The binder covers a surface of the Pseudomonas aeruginosa TusC homolog made of a helix near the C-terminus, the strand beside it, several acidic loops and the nearby N-terminus. The binder is an antibody Fv with a heavy and a light chain. All structures here are computed models, and all binding outcomes are predictions drawn from them rather than measurements.

Target: MSQSLLIISRQSPWSGPSAREALDIALAGGAFDLPVGMLFLDDGAFQLAPGQHPAHLQQKDLQANLQALPMFGVDDLYVSARSLRERGLAEERLALAVEVLDDQALRDLLQRYDQVITL

Starting design: VH: EVQLVQSGAEVKKPGESLKISCKGSGYTSTSHKIGWVRQMPGKGLEWMGIINPPIGETRYSPSFQGQVTISADKSITTAYLQWSSLKASDTAMYYCARPYYQYILGYWGQGTLVTVSS VL: DIVMTQTPLSSPVTLGQPASISCRSSQSLVQPNGVTYLSWLQQRPGQPPRLLIYDLSNRFSGVPDRFSGSGAGTDFTLKISRVEAEDVGVYYCMQDLNKTITFGGGTKVEIK

Here is the predicted structure of the unmutated complex.
């Protein structure tokens, strides 16, 4: 039985390589049929901002690559509702289709994964 | 305040087609899964299947595979349950449900009563 | 498929007294992560189902603390500490292991 993995991506597109590293790990996990989920938390929520949002003007390659997640079998995608609210991001305008979870659902979700990696 | 509002009751004859809907409100992400549950008159709950809209993947209960079609409109928070040819045995209450997370059915529609009789 | 078996079929209870509903699964619902993939639903007469308990013992939002869930890998119990008139209805256990869902057959709670 394959161990499940949740990747928590916490960094904005502009604060270094962590956003891309989290994506690369998720894509690799999906390519090997590992049960992988991805959670966008804190500043990681900016990775989901709409394409014309100032956060994305210099990070177009990242957002294009995020769109590949479902095709690689990474289709359990989540974002913190509080992280969106605190950053003024409207859930109806996100660039990637993700489930929006409140803090309690997120705490419970974490317990259902065998491994959790935070970047 | 997640709410699921289903289309109204239907009275149909055997052999007719039908498509009923489930519209979510109180959330705007179109990536939340939507499941369908049947309850025959006086009977318990039966899971029919669930759709994951981002990839369009539908997982059916073995009892319902090939019997119904579950679909979603990715541009709005709406899922559908449809029959190509209704039978009298399809007479039941049909609920849609959205998970709290993963597959825990936390939010339920009001139900759509489907009556199929000649 | 995982088969869920509920007992009793009907549980008549006096107001203010406890009620206890049992559910048994055909295989363990406990996973290595320590989580038990079991939920309880309530269906009041003429109403849709409502989530009460998830992951064995967690109360869903808005659920009174008189409802509690417990159990082991295949044997589960829903308890109502003091039954109130609004608790009349049918209760279902539900499992969600391996991205599949099955329900128990239901237990009717009614006032004697």
């Amino acid at each position: 039985m394959s161990q499940s993995l949740l990747i928590i991506s916490r960094q904005s597109p502009w604060s270094g390589p962590s956003a891309r590293e989290a994506l690369d790990i998720a894509l690799a996990g999906g390519a090997f049929d590992l049960p992988v989920g991805m959670l966008f938390l804190d500043d990681g929520a900016f990775q989901l901002a709409p394409g014309q949002h100032p956060a994305h003007l210099q990070q177009k390659d990242l957002q294009a690559n995020l769109q590949a997640l479902p095709m690689f079998g990474v289709d359990d995608l989540y974002v913190s509702a509080r992280s969106l609210r605190e950053r003024g991001l409207a859930e109806e305008r996100l660039a990637l289709a993700v489930e929006v979870l409140d803090d309690q659902a997120l705490r419970d979700l974490l317990q259902r994964y065998d491994q959790v990696i935070t970047l | 305040e997640v709410q699921l509002v289903q289309s109204g009751a239907e009275v149909k004859k055997p052999g007719e087609s039908l498509k009923i809907s489930c519209k979510g409100s109180g959330y705007t992400s179109t990536s939340h899964k939507i499941g369908w549950v049947r309850q025959m008159p006086g009977k318990g709950l039966e899971w029919m299947g669930i759709i994951n809209p981002p990839i369009g993947e539908t997982r059916y209960s073995p009892s319902f595979q090939g019997q119904v079609t579950i679909s979603a409109d990715k541009s709005i928070t709406t899922a559908y349950l449809q029959w190509s040819s209704l039978k009298a045995s399809d007479t039941a209450m049909y609920y849609c449900a959205r998970p709290y997370y993963q597959y825990i059915l936390g939010y339920w529609g009001q139900g759509t009563l489907v009556t199929v009789s000649s | 498929d995982i088969v869920m078996t509920q007992t009793p079929l009907s549980s008549p209870v006096t107001l203010g007294q406890p009620a206890s509903i049992s559910c048994r699964s055909s295989q363990s619902l406990v996973q290595p992560n320590g989580v038990t993939y079991l939920s309880w639903l309530q269906q009041r007469p003429g109403q849709p189902p409502r989530l009460l308990i998830y992951d064995l013992s967690n109360r869903f939002s808005g659920v009174p603390d008189r409802f509690s869930g417990s159990g082991a890998g295949t044997d589960f119990t829903l308890k109502i500490s003091r039954v109130e008139a609004e608790d009349v209805g049918v209760y279902y256990c539900m499992q969600d292991l391996n991205k599949t869902i099955t329900f128990g057959g239901g237990t009717k709670v009614e006032i004697k």

Numbering is sequential along each chain and follows no antibody scheme. Binder residues are marked heavy or light, and unmarked residues belong to the target. Each round edits the running best, which is initially the starting design.

## Round 1: both CDR3 loops

With heavy Y101F + light D96S, predicted binding suffers. Light D96 forms a salt bridge with R112 at the end of the target helix, whereas serine makes no lasting contact. Heavy F101 still lies against D108, L109 and R112 but gives up L101 and A105. The lost charge pair is a plausible cause, though the two edits are not separated.

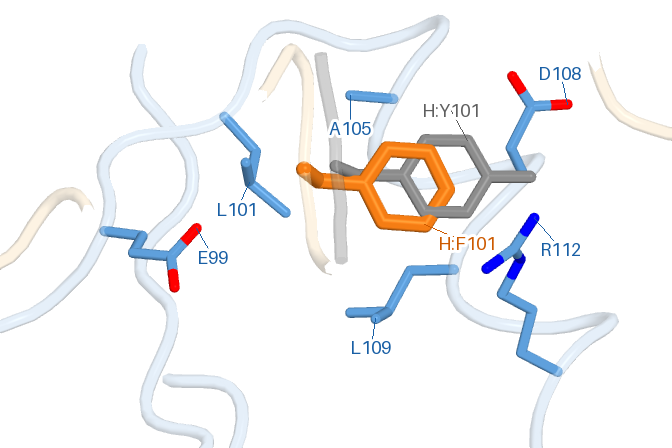
Heavy Y101F near L101, A105, D108, L109 and R112, with the old side chain gray, the new one orange and target residues blue. The close-ups each come from a single predicted structure, whose polar contacts are dashed; the text counts only contacts that most of the models share.

## Round 2: CDR-H3 and CDR-L1

Introduce heavy Y101F + light V35N and what you get is a slight improvement in predicted binding. Without its hydroxyl, the heavy 101 ring keeps every neighbor except A105. Light V35 only rests against Q111 and R112, while asparagine's amide hydrogen-bonds to the Q111 backbone, which may explain the gain. Both edits carry forward.

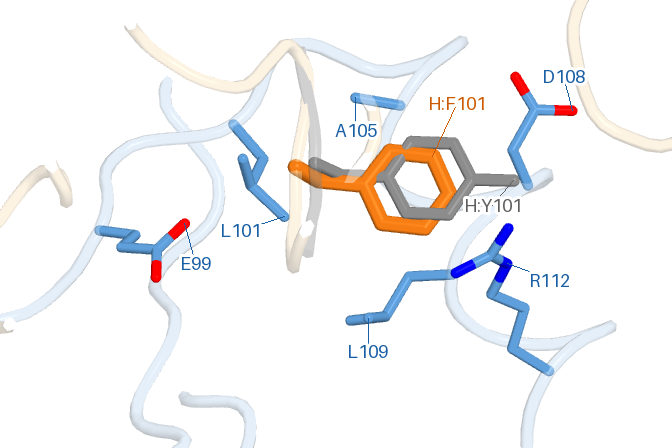
Heavy Y101F beside L101, A105, D108, L109 and R112.

## Round 3: CDR-H2 and CDR-L1

The verdict on heavy E57K + light Y37F is slightly improved binding in the prediction. Heavy E57 holds a negative charge close to D75, and lysine turns that repulsion into a salt bridge. Light F37 stays against R112 but loses the tyrosine's hydrogen bond to its backbone. Relief of the repulsion seems the likelier benefit. Both edits join the running best.

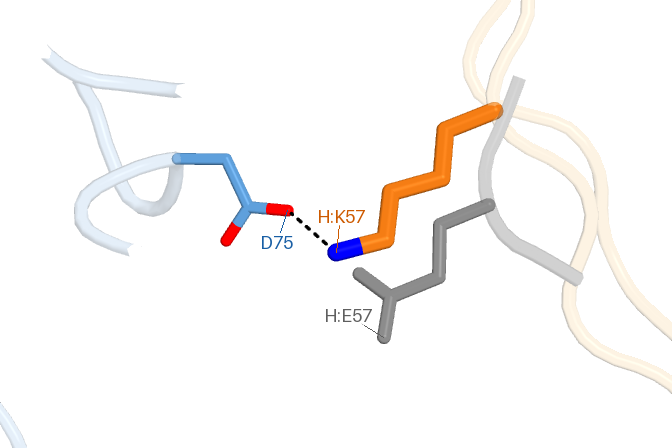
Heavy E57K next to D75.

## Round 4: CDR-H2 and CDR-H3

In the model, heavy I55H + heavy Q102W renders the binder far less sticky toward the target. Heavy Q102 hydrogen-bonds to Y78, R112 and Y113, and through its backbone to E99. Tryptophan leans on R112 and Y113 but makes none of these bonds, suggesting that bulk is a poor substitute for the amide. Heavy H55 reaches P70, while nearby heavy K57 loses its bridge to D75. Neither edit is kept.

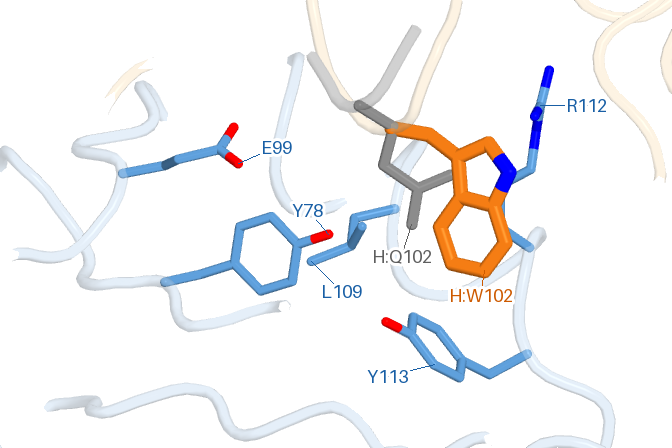
Heavy Q102W among Y78, E99, L109, R112 and Y113.

## Round 5: CDR-H2 and CDR-L1

The heavy K57Y + light N33W variant is one to drop, as it is predicted to bind worse. Light N33 hydrogen-bonds to the backbone of Q111 and Y113, and through its own backbone to D114; tryptophan merely rests on D114. Heavy Y57 trades the D75 salt bridge for packing and a bond to the P70 backbone. The exposed backbone at the helix end probably suits a small polar partner better.

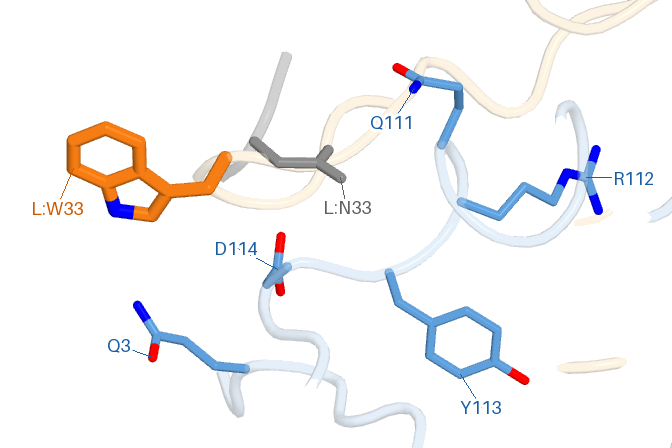
Light N33W near Q111, R112, Y113 and D114.

## Round 6: two positions in CDR-L1

In the light Q31R + light F37Y variant, the binder's predicted hold on the target is essentially unchanged. Light Q31 only grazes the target, whereas arginine lies against M1, bonds to the S2 backbone and pairs with D114. Light Y37 regains its bond to the R112 backbone. Hydrogen bonds lost at heavy H32, heavy Q102 and light N33 may offset these additions. The running best stays.

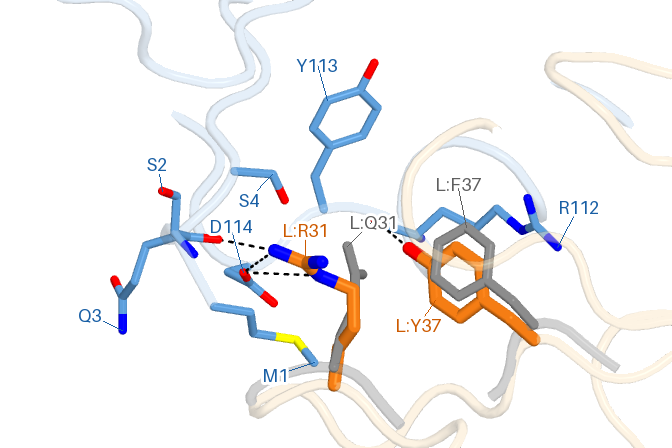
Light Q31R + light F37Y with M1, S2, R112 and D114.

## Round 7: CDR-H1, CDR-L1 and CDR-L3

With heavy T28K + light F37Q + light D96Y, predicted binding suffers badly. Light Y96 forfeits the salt bridge to R112, and light Q37 swaps ring packing on that arginine for a hydrogen bond. Heavy I104 also loses touch with it. Heavy K28 sits by E91 and E92 without forming a salt bridge. The disruption around R112 is the likeliest explanation, and all three edits are discarded.

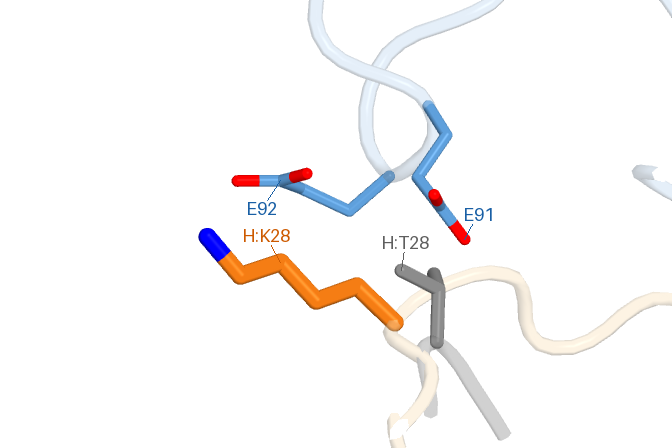
Heavy T28K beside E91 and E92.

## Round 8: CDR-H1, light framework and CDR-L3

Introduce heavy S31M + light Y54A + light L97I and what you get is no real shift in predicted binding. Methionine finds nonpolar contact with L94 and A97, where heavy S31 hardly engages the target. Light A54 loses the tyrosine's hydrogen bond and packing with D108, and light 97 has no lasting contact either way. Gains and losses may cancel. Nothing carries forward.

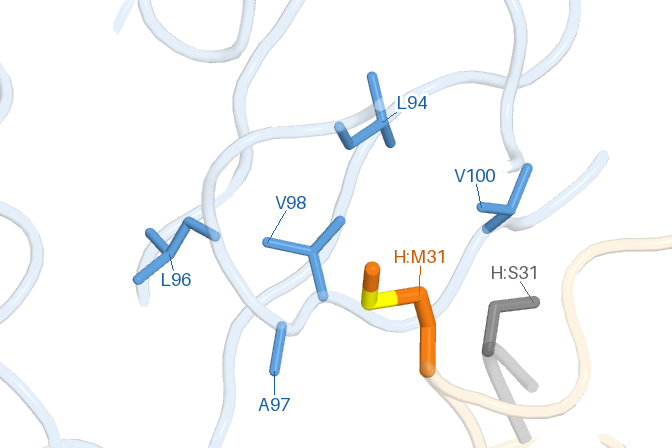
Heavy S31M near L94, A97, V98 and V100.

## Round 9: CDR-H1, CDR-H2 and CDR-L1

The verdict on heavy K33R + heavy P54G + light Q31R is improved binding in the prediction. In the running best, heavy K33 pairs only with E99; arginine's broad guanidinium group spans both D76 and E99. Light R31 again engages M1, S2 and D114. Heavy G54 gives up most of the proline's contact with A97, while heavy I55 settles against D75. Since light Q31R brings no net gain in round 6, the heavy edits probably contribute. All three carry forward.

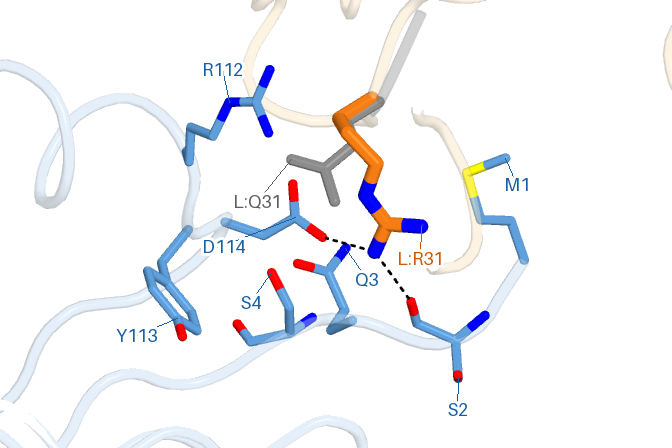
Light Q31R with M1, S2, S4 and D114.

## Round 10: CDR-L1 and CDR-L3

As modeled, light R31Q + light D96S renders the binder less sticky toward the target. Two salt bridges go at once, light R31 to D114 and light D96 to R112. Light Q31 hydrogen-bonds to S4 and the R112 backbone, but these neutral bonds apparently cannot replace the charge pairs. The running best stands.

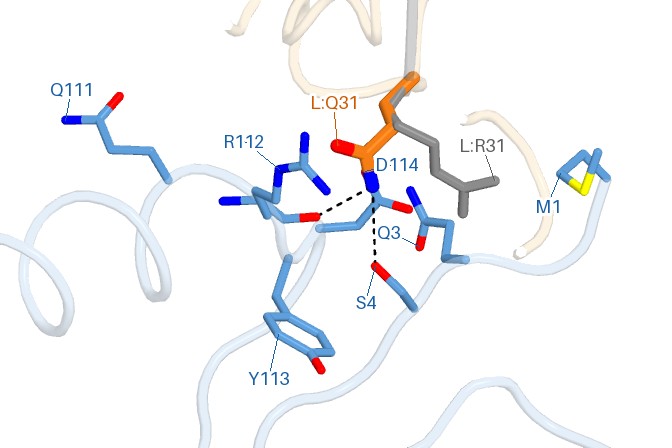
Light R31Q near M1, S4, R112 and D114.

## Round 11: both CDR1 loops

The heavy H32Q + light R31Q variant is dropped, with slightly worse predicted binding. The heavy H32 ring lies against E99, which glutamine only brushes. Light Q31 likewise keeps just faint contact with M1 and D114. New contacts at heavy T28 and heavy Q102 may soften the loss, and its small size suggests that neither replaced side chain is indispensable.

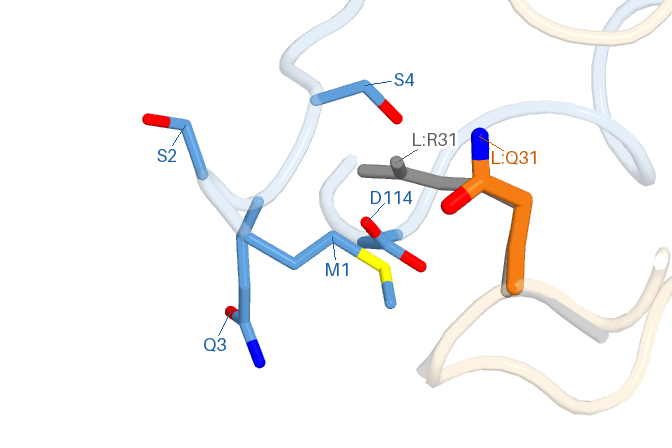
Light R31Q beside M1, S2 and D114.

## Round 12: CDR-H1 and light framework

In the heavy T28H + heavy H32R + light Y54T variant, the binder's predicted hold on the target is weaker. Heavy H28 loses the threonine's hydrogen bond to E91, and the short light T54 scarcely reaches D108. Heavy R32 gains a salt bridge to E91, a bond to the V98 backbone and contact with V100, but these seem not to cover the losses. None of the edits is kept.

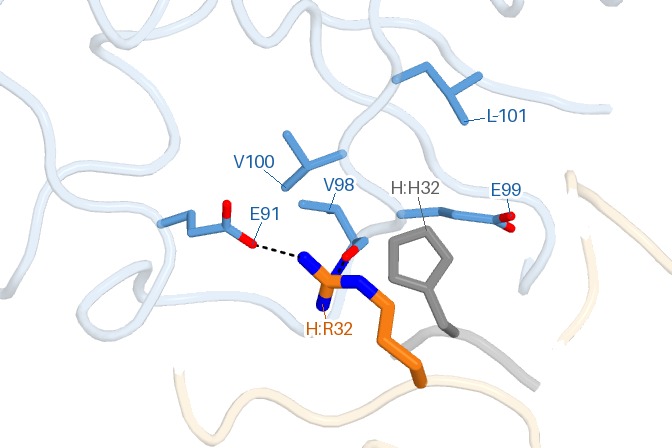
Heavy H32R among E91, V98, E99 and V100.

## Round 13: CDR-H3 and CDR-L1

With heavy F101Y + heavy Q102L + light R31Q, predicted binding suffers. Heavy Y101 touches the same helix residues as phenylalanine. Heavy L102 fits against Y78, L109 and R112, but its side chain cannot make glutamine's hydrogen bonds, and light Q31 loses the D114 bridge. Together with round 4, this suggests that heavy 102 needs polarity as well as fit. The running best is unchanged.

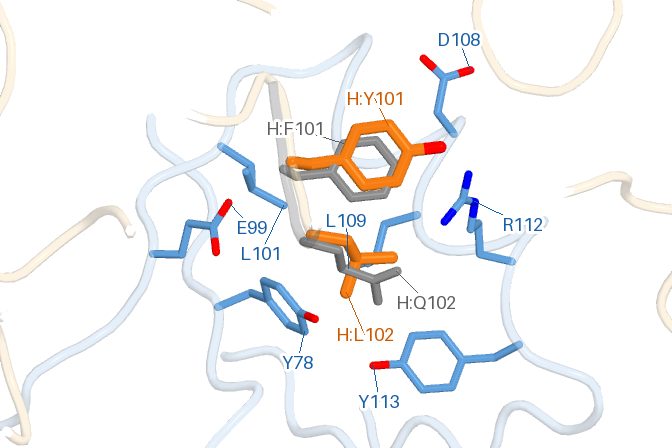
Heavy F101Y + heavy Q102L with Y78, D108, L109, R112 and Y113.

## Round 14: both CDR1 loops

Introduce heavy S31Y + light F37D and what you get is a decline in predicted binding. Heavy Y31 still touches A97 but loses serine's bond to the V98 backbone. Light D37 adds a salt bridge to R112, which already pairs with light D55 and light D96. Another acid there may crowd like charges and be costly to strip of water, though either edit could be responsible. Both are discarded.

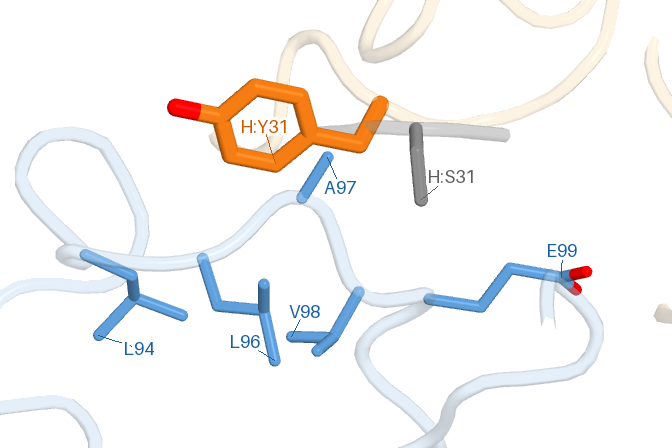
Heavy S31Y near L94, A97, V98 and E99.

## Round 15: CDR-H2 and CDR-L1

The verdict on heavy K57Y + light F37Y is roughly unchanged binding in the prediction. Heavy Y57 loses the D75 salt bridge, while light Y37 adds a bond to the R112 backbone. Either the two balance or both matter little. The result also points toward light N33W as the main liability in round 5. The running best stays.

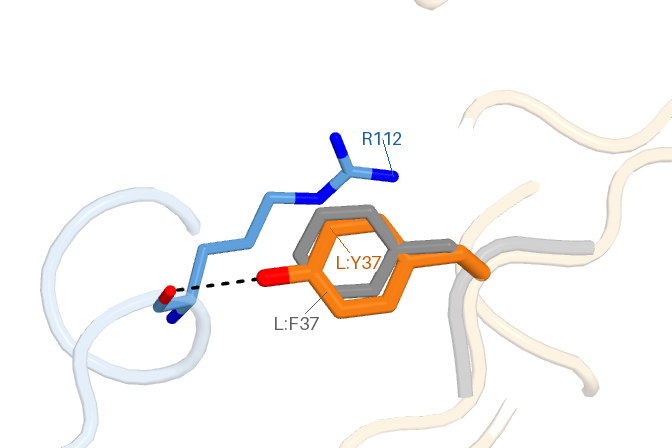
Light F37Y against R112.

## Round 16: CDR-H3 and CDR-L1

In the model, heavy Y100S + light F37W renders the binder less sticky toward the target. Heavy Y100 lies along the helix and hydrogen-bonds to D108 and the A105 backbone; the much shorter serine keeps none of this. Light W37 rests on R112 as phenylalanine does, so the missing tyrosine is the more likely cause. Neither edit carries forward.

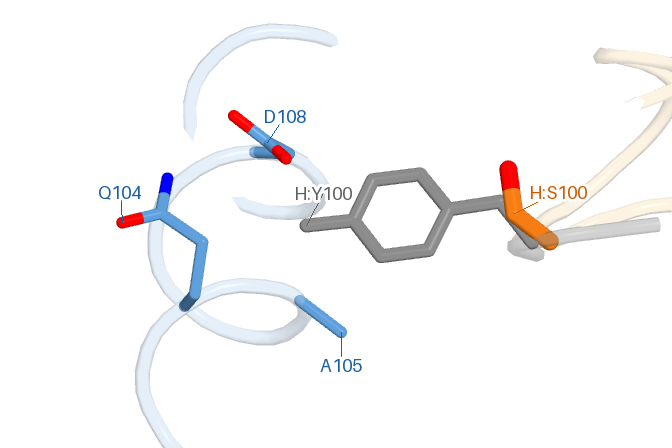
Heavy Y100S beside Q104, A105 and D108.

## Round 17: CDR-H2, CDR-H3 and CDR-L1

The heavy K57E + heavy F101Y + light R31Q variant is one to drop, as it is predicted to bind worse. Heavy E57 puts an acid back beside D75, and light Q31 gives up the charge pair with D114. Heavy Y101 adds a hydrogen bond to the D108 backbone, and light Q31 bonds to S4 and the R112 backbone, but the poorer charge match appears to outweigh them.

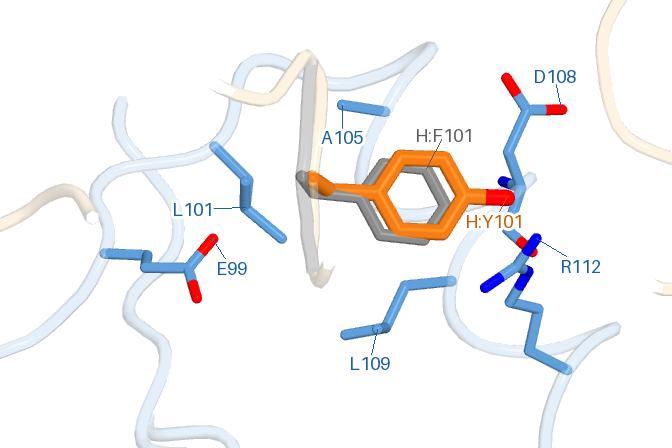
Heavy F101Y near D108, L109 and R112.

## What the target wants

The best design overall comes from round 9 and is predicted to bind far better than the start, with a confidently modeled interface. It carries heavy K33R + heavy P54G + heavy E57K + heavy Y101F + light Q31R + light V35N + light Y37F.

Final design: VH: EVQLVQSGAEVKKPGESLKISCKGSGYTSTSHRIGWVRQMPGKGLEWMGIINPGIGKTRYSPSFQGQVTISADKSITTAYLQWSSLKASDTAMYYCARPYFQYILGYWGQGTLVTVSS VL: DIVMTQTPLSSPVTLGQPASISCRSSQSLVRPNGNTFLSWLQQRPGQPPRLLIYDLSNRFSGVPDRFSGSGAGTDFTLKISRVEAEDVGVYYCMQDLNKTITFGGGTKVEIK

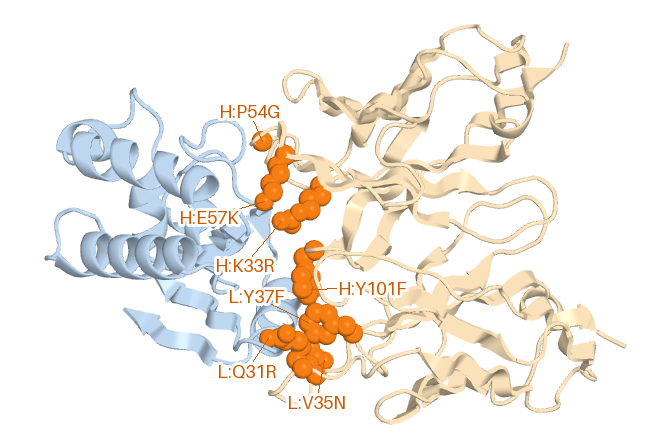
The whole final complex, with the target pale blue, the binder pale orange and side chains that differ from the start as orange spheres.

Every round combines edits, so preferences at single positions are inferences. The predictions favor enclosing R112 with acids at light 55 and light 96, phenylalanine or tyrosine at light 37, and nonpolar packing from heavy F101 and heavy I104. Along the same helix they favor tyrosine at heavy 100, while light Y54 appears more negotiable. Around the helix end they favor compact amides: heavy Q102 for Y78, R112 and Y113, and light N33 and light N35 for the exposed backbone.

Facing the target's acids, the predictions favor arginine at heavy 33 for D76 and E99 and, more modestly, at light 31 for D114. Beside D75, heavy 57 does well as lysine and can tolerate tyrosine. Small hydroxyl-bearing residues at heavy 28 and heavy 31 suit E91 and the strand backbone, although methionine also seems tolerated at heavy 31.

The predictions weigh against removing light D96, placing an acid at heavy 57, shortening heavy Y100, replacing the light 37 ring with a small polar group, and putting hydrophobic bulk at heavy 102 or light 33. An added salt bridge does not assure a predicted gain when existing hydrogen bonds and packing are lost alongside it.